The surface we are looking at belongs to a carrier domain-containing protein from Micromonospora. It is built from helices and the loops beside them, with hydrophobic side chains lying among several glutamates, and the binder covering it is a nanobody.

Here is the target: MTGLPEPTGLHEPVAAILRDEVLAAVLPGLDVQPTANLFESGADSLALIRLVNRANRVFEVEVDAAAFFQQPTSDVLTRLVVDQLQGGTGPGAAQ

And here is the starting nanobody: QVQLVESGGGMVQPGGSLRLSCAASGFTEIIGMMSWVRRAPGKGPEWVSTIIVSSGTTSYADSVKGRFTISRDNAKNTLYLQMNSLKPEDTALYYCTAMAFRLVGGRKEYIQYWGQGTQVTVSS

Nobody has measured binding here; every structure and outcome comes from computational prediction. Residues are numbered sequentially along each chain, without an antibody numbering scheme.

At the start, the binder's framework residue Trp47 rests on target Glu12, Pro13 and Ala16. CDR2 lies over target Ile17, Glu21 and Phe59, while CDR3 reaches target Leu10, Glu60, Gln84 and Leu85. This design is our running best until a variant outranks it.

We begin with T57K and K108V. In CDR2, Thr57 leans on target Glu21, and in CDR3, Lys108 hydrogen-bonds to the backbone of target Glu60. Once both are in the sequence, predicted affinity is lower. No reliable pose emerges, so we cannot trace the loss to either mutation.

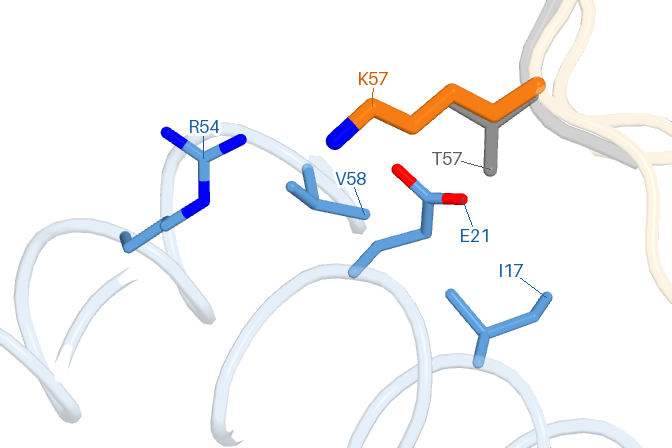
T57K overlaid on the earlier pose, with the old side chain gray, the new one orange, and target Ile17, Glu21, Arg54 and Val58 blue. The close-ups each come from a single predicted structure, whose polar contacts are dashed; the description keeps to bonds found in a majority of the models.

Next come T57I and I111S. Thr57, again, touches target Glu21, while Ile111 in CDR3 only grazes target Gly88. Carrying this pair, the binder is greatly improved in predicted binding. Ile57 contacts target Ile17 as well as Glu21, and Ser111 has no lasting partner. Binder Lys108 now packs against target Glu60, and binder Tyr110 adds a hydrogen bond to the backbone of target Phe59. Isoleucine plausibly suits this hydrophobic patch better than threonine, though the two mutations are not tested separately. Both enter the running best.

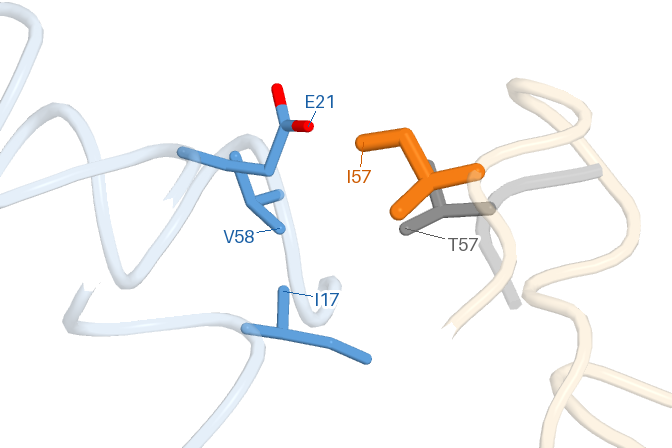
T57I beside target Ile17, Glu21 and Val58.

Now take T50N with Y110N. Thr50 in CDR2 sits on target Pro13; Tyr110 bonds to the backbone of target Phe59 and Glu60 and rests against Leu85. The predicted verdict on binding: much worse. Asn50 still touches Pro13, but Asn110 bonds to the backbone of target Gln84 and Leu85 instead. The pose moves, and binder Met99 loses Leu85. The missing ring may be responsible, although T50N could contribute.

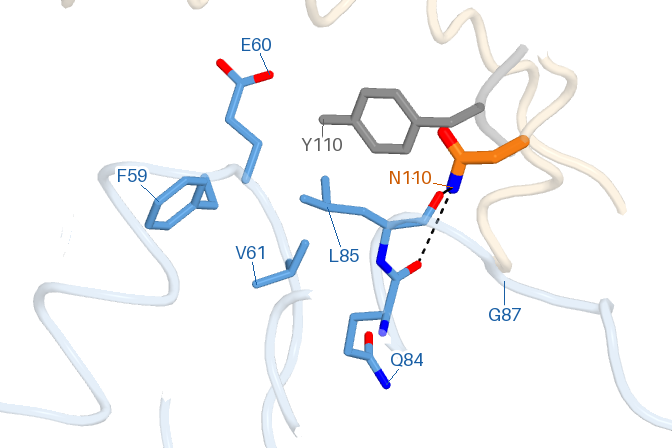
Y110N among target Phe59, Glu60, Val61, Gln84, Leu85 and Gly87.

What about I57N with R107Y? Ile57 covers target Ile17 and Glu21, while Arg107 in CDR3 brushes target Glu62 and Thr89. With these in place, expected affinity is far lower. The binder cannot be placed with confidence, so a cost for putting a polar amide near Ile17 is only a guess.

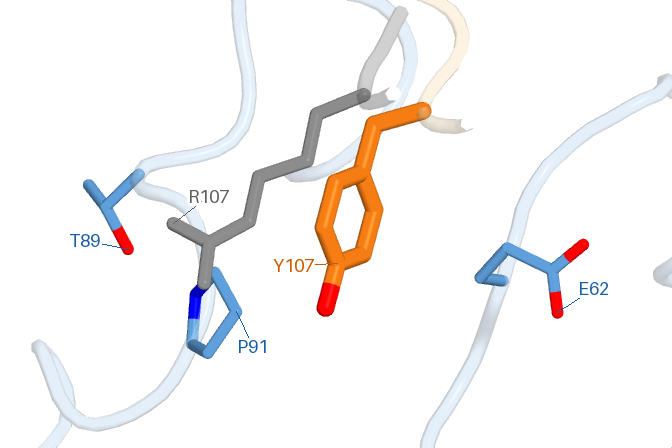
R107Y with target Glu62, Thr89 and Pro91.

Y110K, alone, replaces the tyrosine that spans from target Phe59 and Glu60 to Leu85. Carrying it, the binder is severely impaired in modelled binding. Lys110 bonds to the backbone of target Gln84 and lies along Gln84, Leu85 and Gln86. The binder shifts, and its Met99 and Lys108 lose their packing on target Leu85 and Glu60, respectively. A flexible chain apparently cannot hold both sides of the site as tyrosine does.

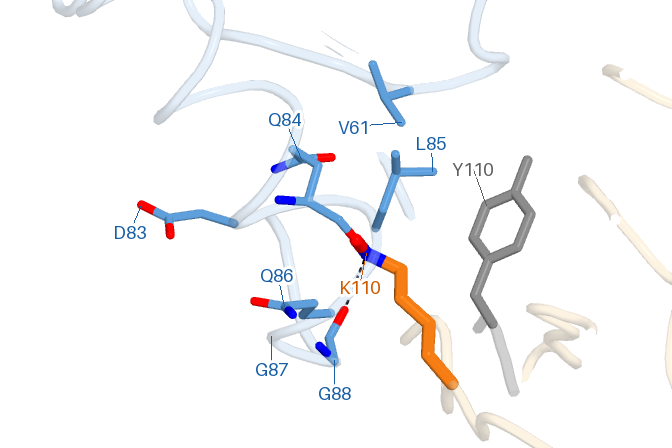
Y110K with target Val61 and the stretch from Asp83 to Gly88.

Q112G removes a CDR3 side chain that has no consistent contact with the target. The computed verdict: binding worsens. Glycine has no steady partner either, so contacts do not explain this; perhaps the loop becomes too flexible.

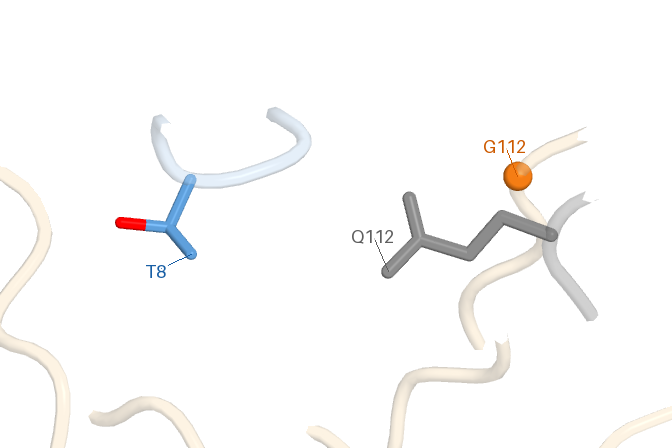
Q112G near target Thr8.

Then we have M33V and E109Q. Met33 in CDR1 lightly touches target Leu10 and Leu85, and Glu109 in CDR3 lies against target Gly88, their backbones hydrogen-bonded. Once these are in, predicted affinity falls sharply. The pose is too uncertain to tell us whether the shorter side chain or the lost charge matters.

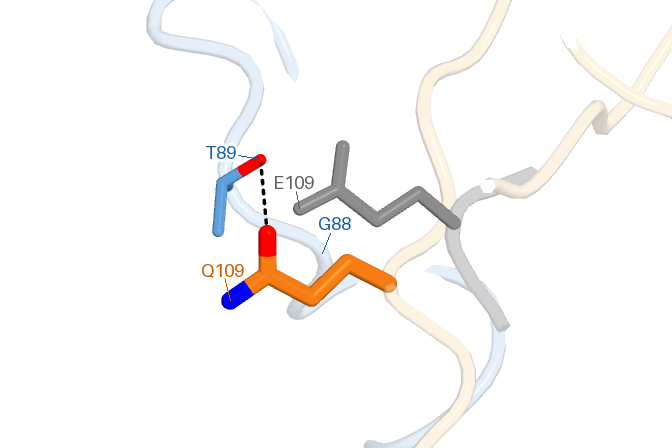
E109Q beside target Gly88 and Thr89.

Y110M puts methionine where tyrosine meets target Leu85 and the backbone of Phe59 and Glu60. Relative to the running best, this variant is predicted to bind far more weakly. Met110 keeps Leu85 but neither hydrogen bond, and binder Met99 and Lys108 again lose packing. In the altered pose, binder Asp62 and Lys65 form salt bridges with target Arg19 and Asp20, without making up the loss. Hydrophobicity alone seems insufficient at this position.

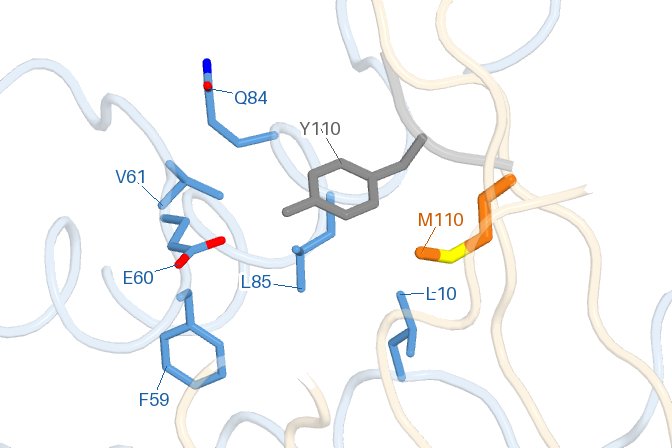
Y110M among target Leu10, Phe59, Glu60, Val61, Gln84 and Leu85.

Over in CDR2, I52Y changes an isoleucine nestled against target Ile17, Val58 and Phe59. The verdict on modelled binding: far worse. There is no dependable pose to inspect, but tyrosine may be too bulky for this hydrophobic spot.

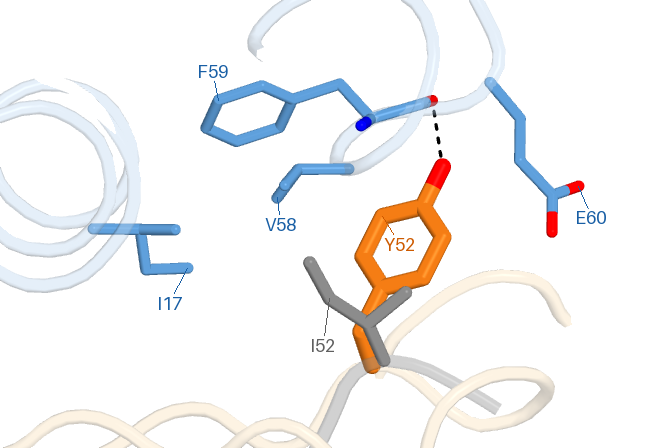
I52Y with target Ile17, Val58, Phe59 and Glu60.

M99W enlarges a CDR3 residue that touches target Leu10 and Leu85. With tryptophan in the sequence, computed affinity is lower. Trp99 keeps both contacts and adds target Gln86, so the loss has no obvious source; pliable methionine may simply fit better.

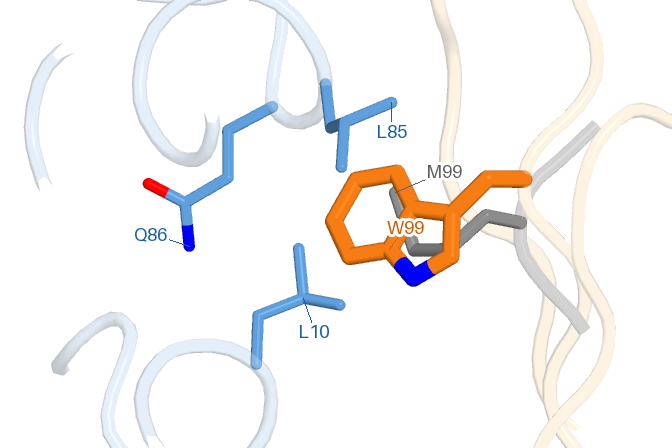
M99W beside target Leu10, Leu85 and Gln86.

Q112D places a negative charge where glutamine has no stable target partner. Carrying it, the binder is impaired in predicted binding. Aspartate finds no partner either. Together with the glycine result, this hints at an indirect role for glutamine in shaping CDR3.

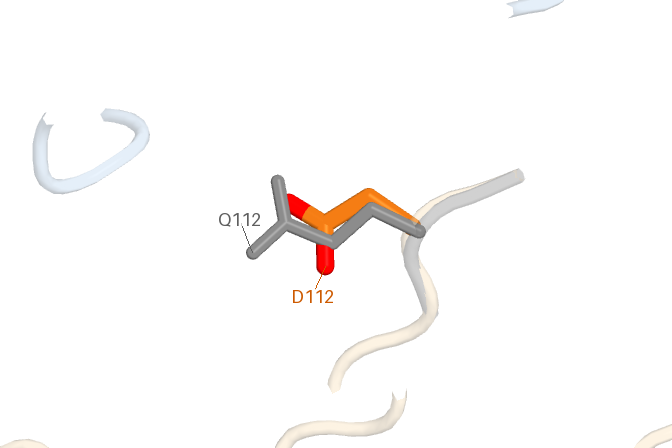
Q112D, with the old binder overlaid on the new pose and no target residue close enough to draw.

G106F adds a ring to a CDR3 glycine that just skims target Glu62. The predicted verdict: binding improves. Phe106 itself still only skims Glu62. Elsewhere, binder Phe101 gains packing on target Glu60 as Lys108 loses it, and binder Tyr110 gains contact with target Gln84 while losing its bond to Phe59. The benefit may come from reshaping the loop. G106F joins the running best.

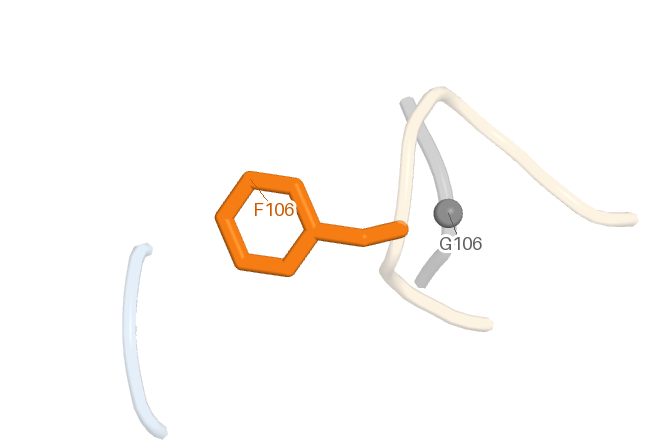
G106F, with no target residue close enough to draw.

Consider G32P with T50D. Gly32 in CDR1 scarcely reaches target Glu60, and Thr50 now rests on target Pro13 and Ile17. Once both are present, expected affinity is much lower. No trustworthy pose results. Proline might distort CDR1, or aspartate might bury a charge against nonpolar surface.

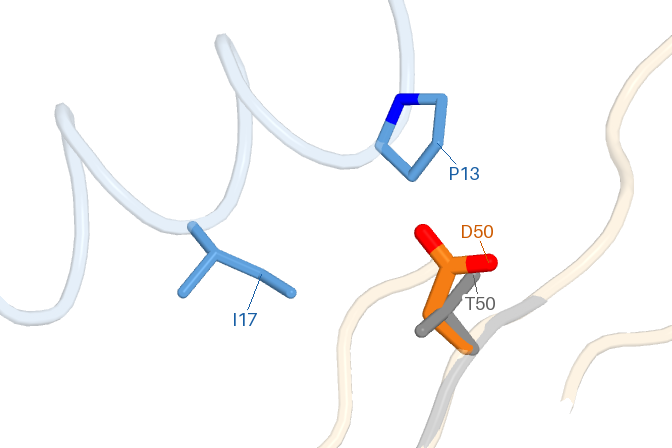
T50D overlaid on the earlier pose, with target Pro13 and Ile17.

Q112L replaces a glutamine that, in the current running best, grazes target Pro7 and Leu10. Carrying leucine, the binder is greatly weakened in predicted binding. Leu112 makes no sustained target contact, although binder Ile52 gains target Val58. Contacts hardly account for so large a drop, which again suggests an effect within the binder.

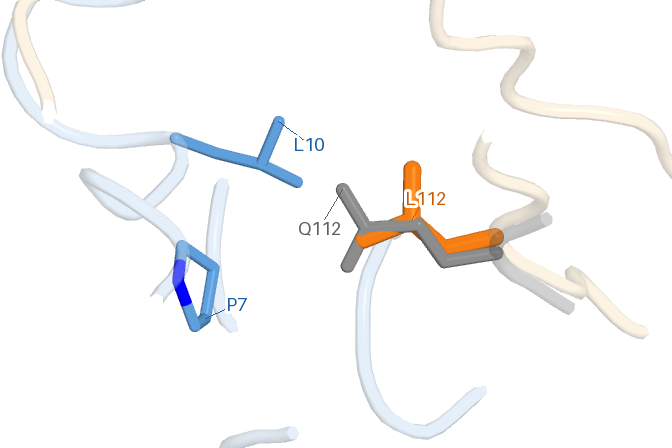
Q112L near target Pro7 and Leu10.

In CDR1, I30R changes an isoleucine with no regular contact on the target. The computed verdict on binding: improved. Arg30 lies against target Glu60 and forms a salt bridge with it. The pose adjusts: binder Tyr110 gains a hydrogen bond to target Gln84, binder Thr50 leaves target Ile17, and framework Tyr95 and Trp114 leave target Pro5. The charge pairing probably helps outweigh those losses, and I30R is carried forward.

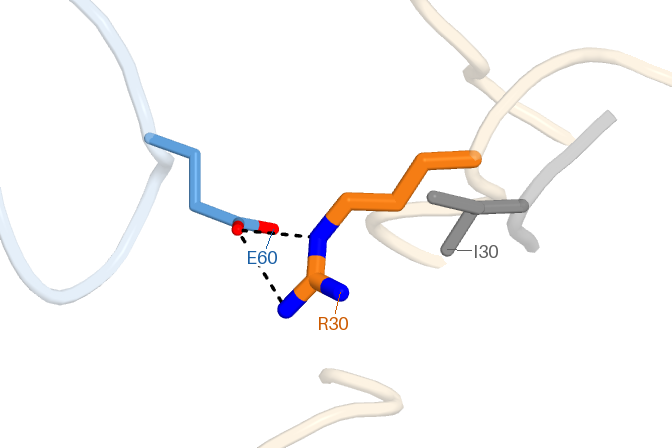
I30R with target Glu60.

Y110L replaces a tyrosine that now packs against target Val61, Gln84 and Leu85 and hydrogen-bonds to Gln84 and the Glu60 backbone. With leucine there, predicted affinity is far lower. Leu110 retains only Leu85. The binder moves, its Lys65 pairing with target Asp20 and its Met99 losing Leu85. Like the other replacements, leucine seems unable to combine tyrosine's reach, packing and hydrogen bonding.

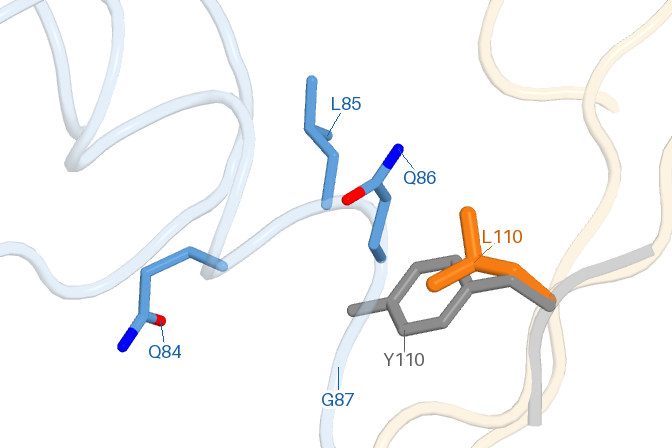
Y110L, with the old binder overlaid on the new pose, beside target Gln84, Leu85, Gln86 and Gly87.

The best design overall carries I30R, T57I, G106F and I111S, and is predicted to bind far better than the start, with a confidently modelled interface. Its sequence is: QVQLVESGGGMVQPGGSLRLSCAASGFTERIGMMSWVRRAPGKGPEWVSTIIVSSGITSYADSVKGRFTISRDNAKNTLYLQMNSLKPEDTALYYCTAMAFRLVGFRKEYSQYWGQGTQVTVSS

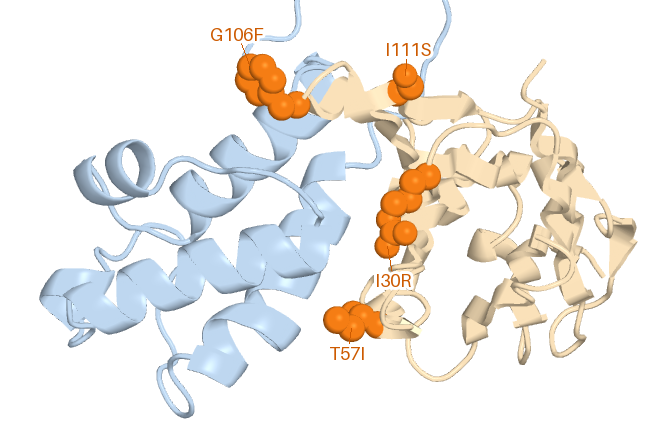
The whole complex, with the target pale blue, the binder pale orange and side chains that differ from the start as orange spheres.

So what does this target want? The predictions favor tyrosine at binder position 110, linking the target's Glu60 backbone to Gln84 and Leu85, and methionine at 99 against target Leu10 and Leu85. They favor compact hydrophobic side chains around target Ile17, Val58 and Phe59: isoleucine at binder 52 and probably at 57, where it arrives together with Ser111. They also favor arginine at binder 30 to pair with target Glu60 and, seemingly for loop shape, phenylalanine at 106 and glutamine at 112. Binder Trp47 remains on the target helix, though no variant tests it.

The predictions discourage replacing binder Tyr110 or Gln112, putting large aromatics at 52 or 99 and, less certainly because those mutations come in pairs, making 50 or 57 more polar or charged.